# A minibinder for a sigma-70 ECF-like protein

Target sequence: MTLEEALAQPSARLELLLDLDEALNRLGELDERLVQVVEYHFFAGLSQQEIADKLGVSVRTVRRDWIKAKAWLTRELRAYDPDPPNR

Starting binder sequence: EESVEEKIAASKAEMKKIAEYIREVLEEAEGSGDEDEEEIKEFLDKAERKYLRAYAILRNILYFLSNNNQ

Predicted complex (target, then binder):
């Protein structure tokens, strides 16, 4: 099931919201800075530069945190991650 | 004018309320079997209007995860 397909189906969308909330909670328990980067960007709308300023780290550190957070969340939600298209 | 921390707290509170609401819906649907998709859709439309910020955040995060950028 693709992400777009899950968002189109009411029951799948409900499950996805629950799974995402749980994944963000677990990420925060694992590494508070990783979840802060996600929260500052998606919940508060900060740019990577603004996040770097807020956290007192370099923009390169924020980018590294993005990569880590993305990889972790992708693994946690892989049931909704589509296979790469062949064509 | 909400501070950054207040925006985050408000969004997390909305997501938690939606998650609890979803749990109730799923438990009710499991108990009654296959319910009308039309009824579930109407229910989600109400939730989206009530929790619009949290739903938009969900879509943005999931779109981020589905794209392999940066």
């Amino acid at each position: 099931m693709t992400l777009e397909e899950a968002l189109a189906q009411p029951s799948a969308r409900l499950e996805l919201l629950l799974d995402l909330d749980e994944a963000l909670n677990r990420l925060g328990e694992l590494d508070e800075r990783l979840v802060q980067v996600v929260e500052y960007h998606f919940f508060a709308g900060l740019s990577q530069q603004e996040i770097a300023d807020k956290l007192g780290v370099s923009v390169r550190t924020v980018r590294r945190d993005w990569i880590k957070a993305k990889a972790w969340l992708t693994r946690e939600l892989r049931a909704y991650d589509p296979d790469p298209p062949n064509r | 004018e909400e501070s950054v921390e207040e925006k985050i707290a408000a969004s997390k509170a909305e997501m938690k309320k939606i998650a609890e609401y979803i749990r109730e819906v799923l438990e009710e649907a499991e108990g009654s079997g296959d319910e009308d998709e039309e009824e579930i859709k109407e229910f989600l439309d109400k939730a989206e209007r009530k929790y619009l910020r949290a739903y938009a955040i969900l879509r943005n995060i999931l779109y981020f995860l589905s794209n392999n950028n940066q």

The target is an RNA polymerase sigma-70 ECF-like HTH domain-containing protein from the Bacteroidota/Chlorobiota group. Its site is almost entirely helical, with a leucine-rich stretch next to Phe42 and Phe43, and charged residues including Arg13, Asp21 and Glu39.

The 70-residue binder has three helices. Helix 1 runs from the target's Lys54 past Phe43 to Leu14, helix 2 lies by its Pro10 and Arg13, and helix 3 crosses its Leu20 and Phe42 toward Lys70.

All structures and binding effects here are computed rather than measured, and they may be mistaken. Each trial mutates the best design so far, called the parent.

## The central leucines and their surroundings

Could L58F give the binder a tighter hold on the target? Yes, a tighter hold is predicted. In helix 3, the binder's Leu58 rests against the target's Leu17 and Leu20. Phenylalanine keeps both and also reaches Leu16, suggesting that the larger ring fills this hydrophobic patch more completely. L58F is carried forward.

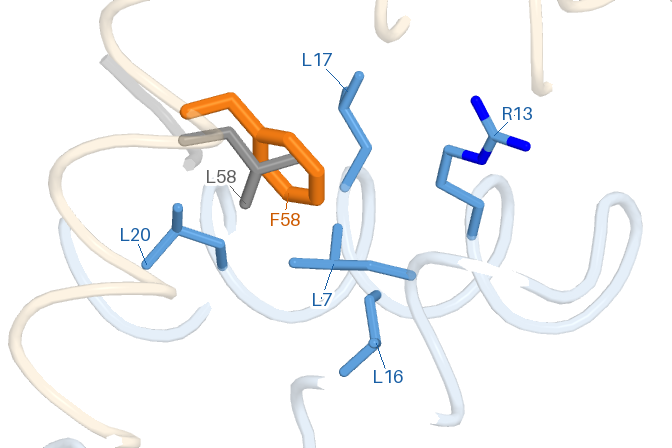
L58F is shown with the old side chain in gray, the new one in orange, and target Leu7, Arg13, Leu16, Leu17 and Leu20 in blue. The close-ups each come from a single predicted structure, whose polar contacts are dashed; the discussion ignores those that don't recur across predictions.

Following E5N+L26I+R53Y+I57T, how does the binder compare with the parent? It is predicted to bind worse. In the parent, Glu5 forms a salt bridge with target Lys54 and Ile57 lies against target Phe42 and Phe43, while Leu26 and Arg53 only graze the site. Losing a charge and putting polar threonine beside aromatic rings could both hurt, but the variant cannot be placed reliably, so its contacts are unknown. The parent stays.

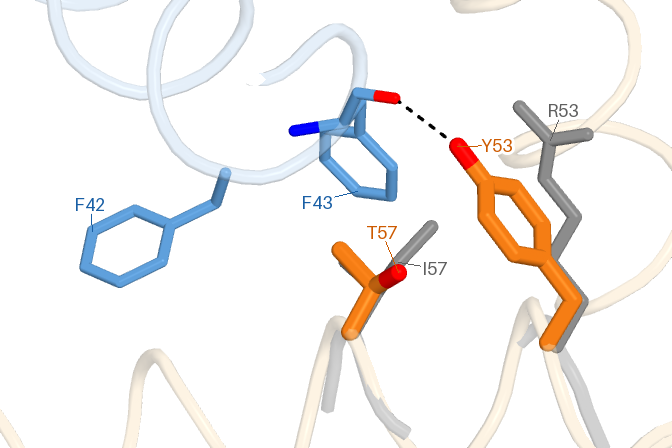
I57T and R53Y are shown with target Phe42 and Phe43.

Does I18L make this a weaker binder? No, a far stronger one is predicted. Ile18 in helix 1 touches target Leu17, whereas leucine has no consistent target contact in this model. Elsewhere, binder Glu37 gains hydrogen bonds to target Ser11. The local contacts do not explain so large a gain, though leucine generally suits a helix better than isoleucine. I18L is kept.

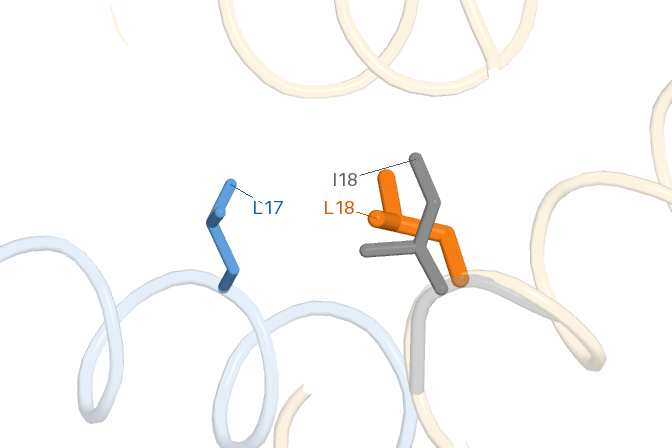
I18L is shown with target Leu17.

Good or bad for binding: I22Y? Good, according to the prediction. Tyrosine in helix 1 meets the same target residues as isoleucine: Leu14, Leu17 and Leu18. Among other changes, binder Val25 reaches target Leu14, and binder Asp45 and Glu48 form salt bridges with target Arg13. The broad ring may cover the leucines better while nudging its neighbors. Tyr22 joins the parent.

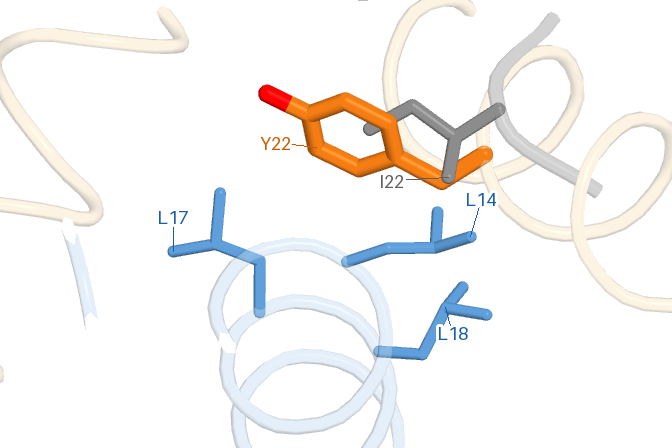
I22Y is shown with target Leu14, Leu17 and Leu18.

## Around the target's Asp21 and Arg13

Could K12R tighten the binder's hold? No, the modelled hold is looser. Lys12 in helix 1 pairs with target Glu39 and touches Phe43. Arginine keeps those partners and adds a salt bridge to the target's Asp21, hydrogen bonds to its Asp21 backbone and Asn25, and contact with Leu24. These richer contacts do not explain the loss, and the parent is unchanged.

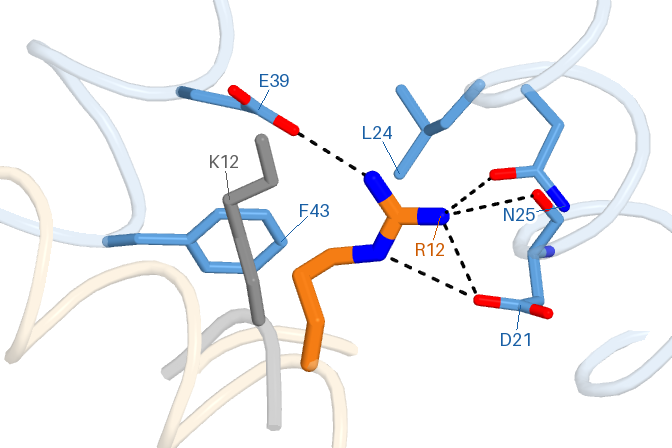
K12R is shown with target Asp21, Leu24, Asn25, Glu39 and Phe43.

With K16R, how does binding compare with the parent's? It is predicted to be comparable. Neither lysine nor arginine makes a lasting target contact from this helix 1 position, so exchanging one positive side chain for another probably changes little. The parent keeps Lys16.

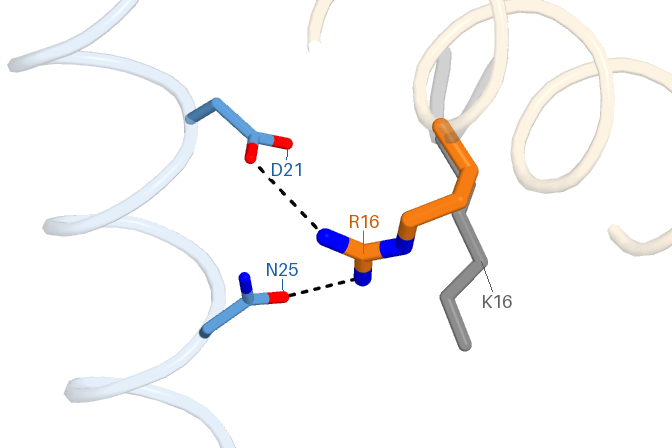
K16R is shown with target Asp21 and Asn25.

Does K12R+E37R+L44M+L62I weaken the binder? No, it is predicted to bind more strongly. Binder Arg12 again links target Asp21, Asn25 and Glu39. In helix 2, Arg37 gives up glutamate's hydrogen bonds to target Ser11, and Met44 keeps target Pro10 and Arg13 but leaves Leu14. In helix 3, Ile62 trades target Leu20 for Leu7 while retaining Leu3 and Leu16.

Since K12R alone is unfavorable, the benefit presumably depends on its companions, though none can be singled out. All four mutations are carried forward.

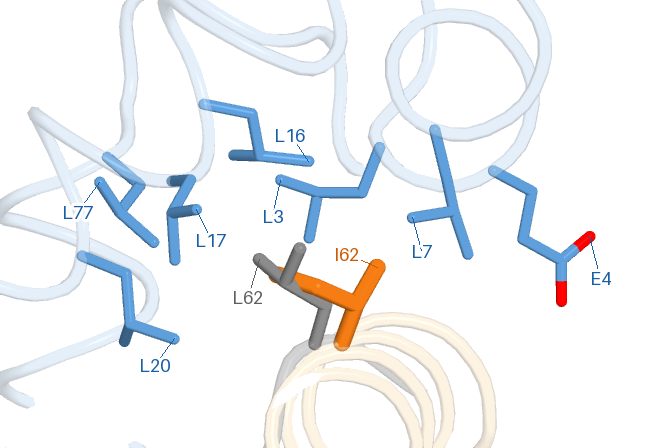
L62I is shown with target Leu3, Glu4, Leu7, Leu16, Leu17, Leu20 and Leu77.

Is M44E good or bad for binding? Very bad, by prediction. Met44 in helix 2 lies against target Pro10 and Arg13. Glutamate still touches the proline and forms a salt bridge with the arginine. A likely reading is that this position needs nonpolar packing, and the ion pair cannot repay the cost of pulling a carboxylate out of water. Met44 stays.

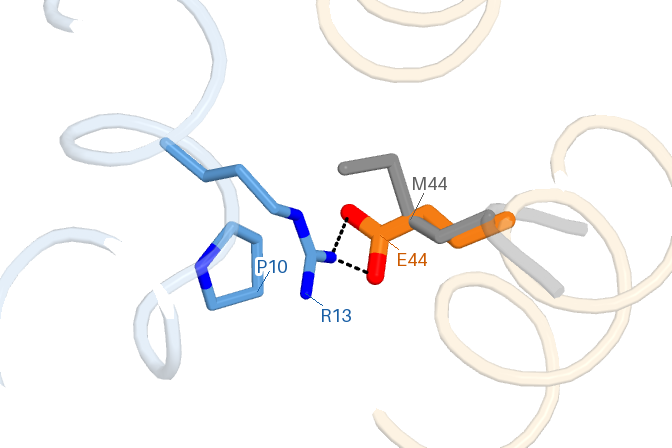
M44E is shown with target Pro10 and Arg13.

## Helix 3 and the target's phenylalanine pair

Could A56T+I57A give a tighter hold? Yes, the computed hold is tighter. Binder position 56 has no persistent target contact before or after, and Ala57 still meets target Phe42 and Phe43. Elsewhere, binder Lys16 forms a salt bridge with target Asp21, and the backbone of binder Phe64 hydrogen-bonds to target Lys70. A smaller residue at 57 may let the helix settle closer, but its effect is not isolated. Both mutations enter the parent.

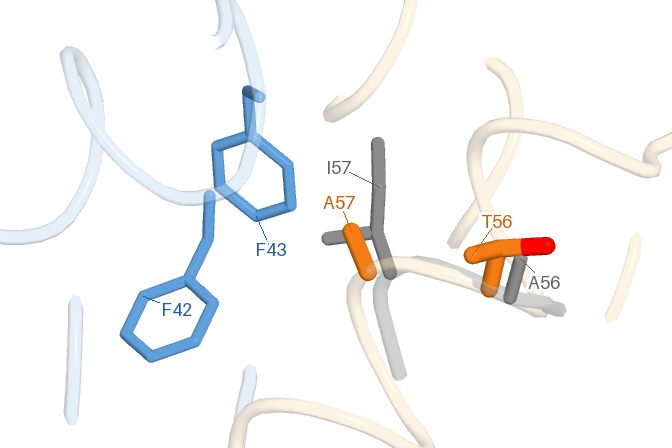
I57A and A56T are shown with target Phe42 and Phe43.

Following F58L+F64Y+L65S+N68D, how does the binder fare against the parent? It is predicted to bind far worse, and it shifts on the target. Binder residue 58 keeps target Leu20 but leaves the other leucines for Val38, Phe42 and Trp66. Binder Tyr64 loses phenylalanine's contacts with target Phe42, Trp66 and Lys70. Binder Ser65 loses target Leu73 and only brushes Lys70, while the binder's loop residue 68 loses a faint contact. Stripping hydrophobic surface from helix 3 probably unseats it, and the set is dropped.

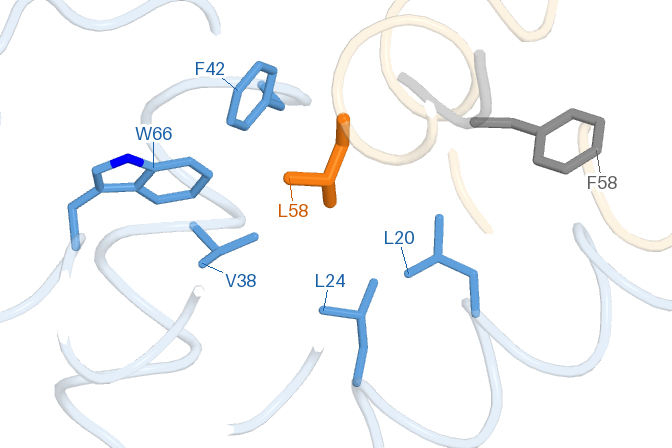
F58L is shown with target Leu20, Leu24, Val38, Phe42 and Trp66, with the old binder laid onto the new pose.

Does I61A+L65V make the binder weaker? Yes, far weaker in the prediction. The parent's Ile61 sits against target Leu20, Phe42 and Phe43, and its Leu65 against target Lys70 and Leu73. With both shortened, the binder moves: Ala61 just grazes target Lys70, and Val65 meets target Leu3. Bulk at one or both positions seems to hold helix 3 in place. Neither mutation is kept.

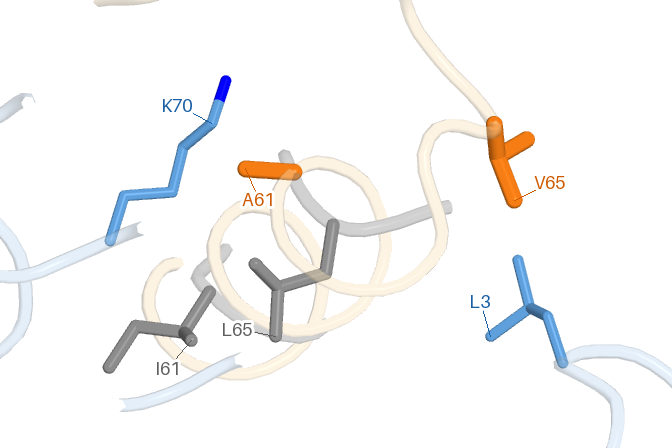
L65V and I61A are shown with target Leu3 and Lys70, with the old binder laid onto the new pose.

## Around the target's Phe43 and out to the rim

Good or bad for binding: M15F+M44Q+E48Y+A57I? Bad, with a large predicted loss. In helix 1, Phe15 keeps methionine's hydrophobic partners but loses target Asp21. In helix 2, Gln44 loses contact with target Arg13, and Tyr48 replaces a salt bridge to that arginine with a hydrogen bond. Binder Ile57 puts bulk back against target Phe42 and Phe43. Crowding and a poorer grip on Arg13 are both plausible causes. The parent stands.

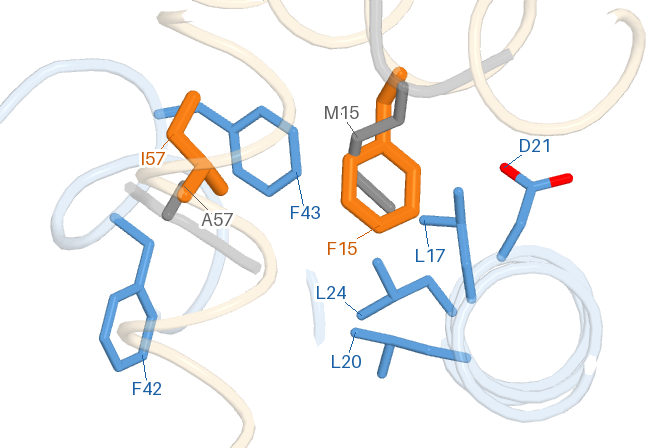
M15F and A57I are shown with target Leu17, Leu20, Asp21, Leu24, Phe42 and Phe43.

Could S11M+R12W+K16R+L18W strengthen the hold? No, a much looser hold is expected. Along helix 1, Met11, Arg16 and Trp18 keep their respective target partners, Phe43, Asp21 and Leu17. Binder Trp12 still covers target Leu24 and Phe43, but arginine's polar network shrinks to a hydrogen bond with Glu39. Binder Ala19 also loses target Leu17 and Leu18, so the combined bulk may lift the helix. These mutations are discarded.

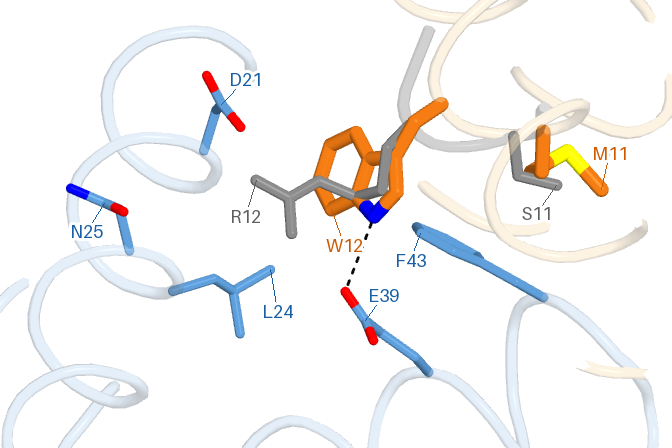
R12W and S11M are shown with target Asp21, Leu24, Asn25, Glu39 and Phe43.

After K7L+K16H+F58Y+N69Q, how does binding compare with the parent's? It is computed to be worse. Binder Leu7 gains packing against target Ala44, and binder Gln69 skims target Lys70. Binder His16 offers target Asp21 a hydrogen bond in place of a salt bridge. Binder Tyr58 also hydrogen-bonds to that aspartate, leaving target Leu7, Arg13, Leu16 and Leu17 behind. Its hydroxyl may draw the ring off the leucine patch, although the other mutations could contribute. The parent is retained.

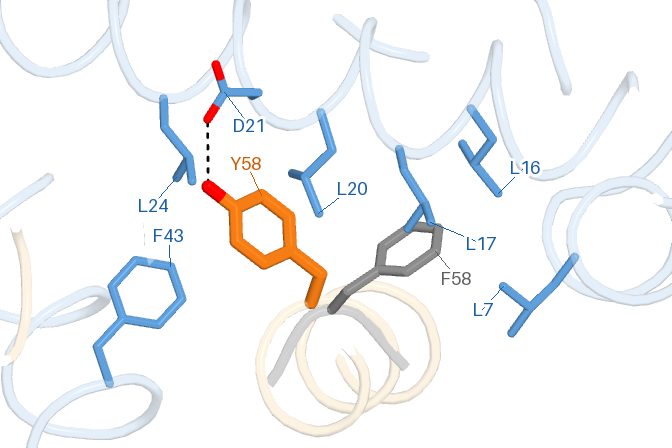
F58Y is shown with target Leu7, Leu16, Leu17, Leu20, Asp21, Leu24 and Phe43.

Does S11I+Y63E weaken binding? No, predicted binding is about the same. Binder Ile11 touches target Phe43 as serine does, while Glu63 in helix 3 loses tyrosine's contacts with target Glu4 and Leu7. Those contacts may be dispensable, or the two mutations may offset each other. Neither is adopted.

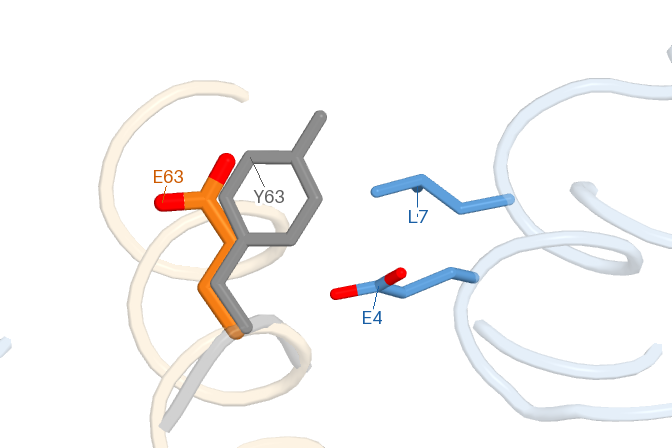
Y63E is shown with target Glu4 and Leu7.

Is S11Q+R23H+E48W+N69M good or bad for binding? The prediction is very bad. Binder Gln11 adds a hydrogen bond to the backbone of target Phe43, and binder positions 23 and 69 make at most glancing contact before or after. Binder Trp48 loses glutamate's salt bridge to target Arg13, and the bridge from binder Lys16 to target Asp21 also disappears. The lost charge pairs may outweigh the new bond. The parent stays.

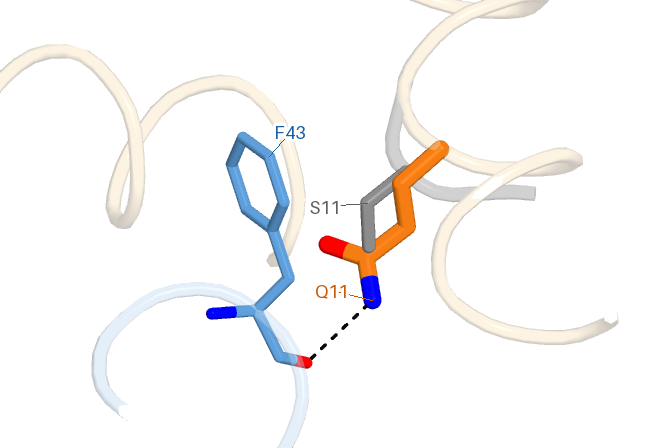
S11Q is shown with target Phe43.

Could I8L+R12W+F58L+L65R give the binder a firmer hold? No, the predicted hold is far looser. No dependable pose emerges, so only the old contacts offer clues. The parent's Ile8 lies against target Glu39, Tyr40 and Phe43, its Arg12 supplies salt bridges, and its Phe58 covers the leucine patch. Disturbing these while adding charge where binder Leu65 meets target Leu73 may loosen several anchors together. Nothing is carried forward.

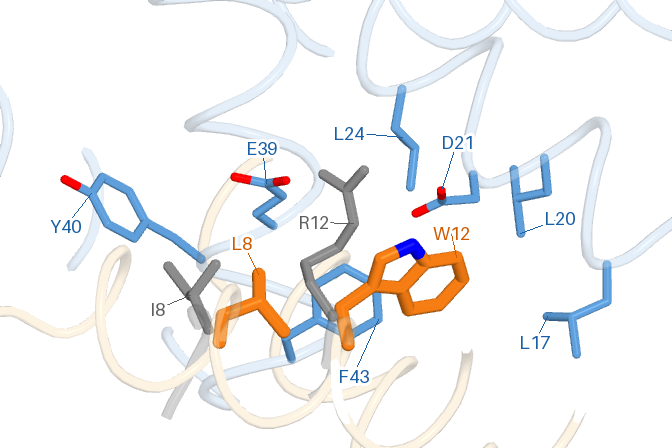
R12W and I8L are shown with target Leu17, Leu20, Asp21, Leu24, Glu39, Tyr40 and Phe43, with the variant laid onto the parent's pose.

Following K16R on the present parent, how does binding compare? It is predicted to be similar. Binder Lys16 now has a salt bridge to target Asp21, and arginine preserves it while also packing against that residue. Either positive side chain appears to serve, and lysine remains.

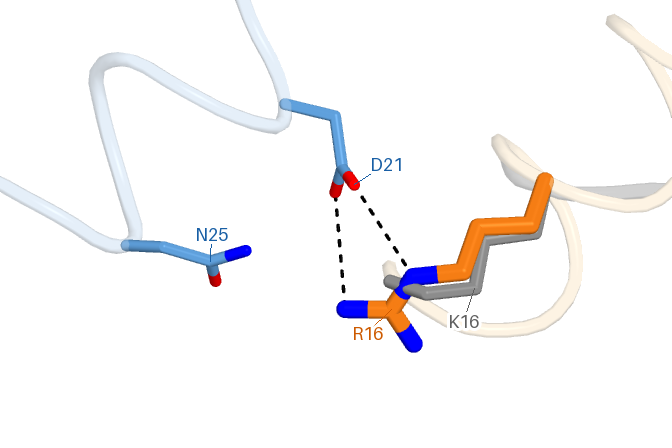
K16R is shown with target Asp21 and Asn25.

Does S11A make the binder weaker? No, modelled binding is essentially unchanged. Alanine in helix 1 meets target Phe43 just as serine does, suggesting that the hydroxyl contributes little. The parent keeps its Ser11.

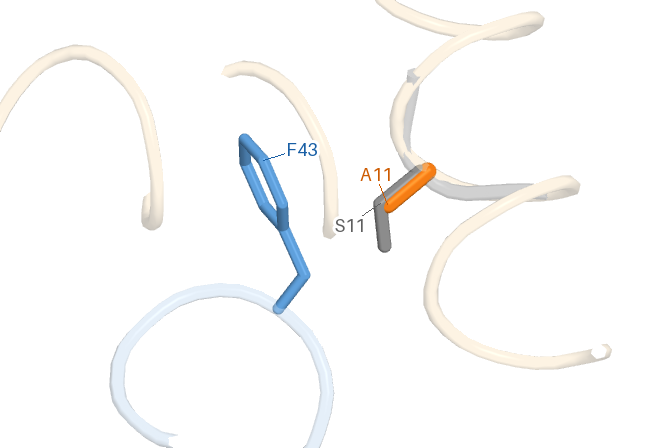
S11A is shown with target Phe43.

## The whole interface

The best design carries K12R+I18L+I22Y+E37R+L44M+A56T+I57A+F58 from L58F, together with L62I, and is predicted to bind far better than the start.

Final binder sequence: EESVEEKIAASRAEMKKLAEYYREVLEEAEGSGDEDREEIKEFMDKAERKYLRAYTAFRNIIYFLSNNNQ

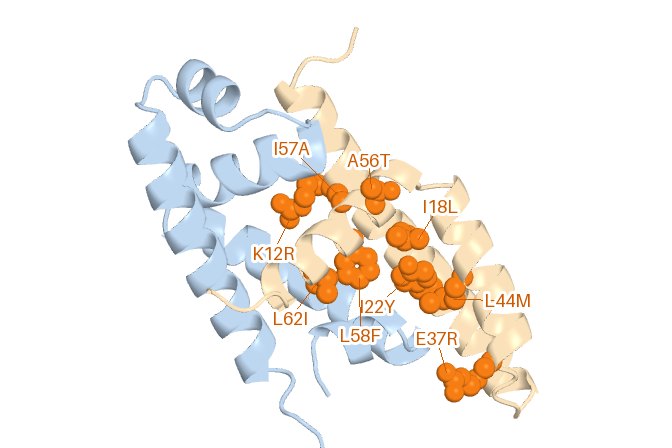
The final complex is shown with the target in pale blue, the binder in pale orange, and side chains that differ from the start as orange spheres.

The predictions favor a hydrophobic face on helix 3. Binder Phe58 covers the target's leucine patch and outperforms leucine in a direct comparison. Binder Ile61, Ile62, Phe64 and Leu65 extend that face over target Leu3, Leu20, Phe42, Trp66 and Leu73. Alanine suffices at binder position 57, at least alongside Thr56.

On helix 1, they favor leucine at 18 and tyrosine at 22, each supported by a single mutation, while Val4, Ile8 and Met15 supply further nonpolar contact. Position 11 accepts serine or alanine, and 16 accepts lysine or arginine opposite target Asp21. Position 12 pairs a positive charge with target Glu39, though arginine is favored only in combination with other mutations. On helix 2, the favored design sets nonpolar Met44 and acidic Glu48 against target Arg13.

The predictions argue against glutamate at binder position 44. They also disfavor combinations that shrink the helix 3 anchors or make them polar, crowd helix 1 with large rings, or replace Glu48 with an aromatic residue. An extra salt bridge or hydrogen bond does not by itself ensure better predicted binding.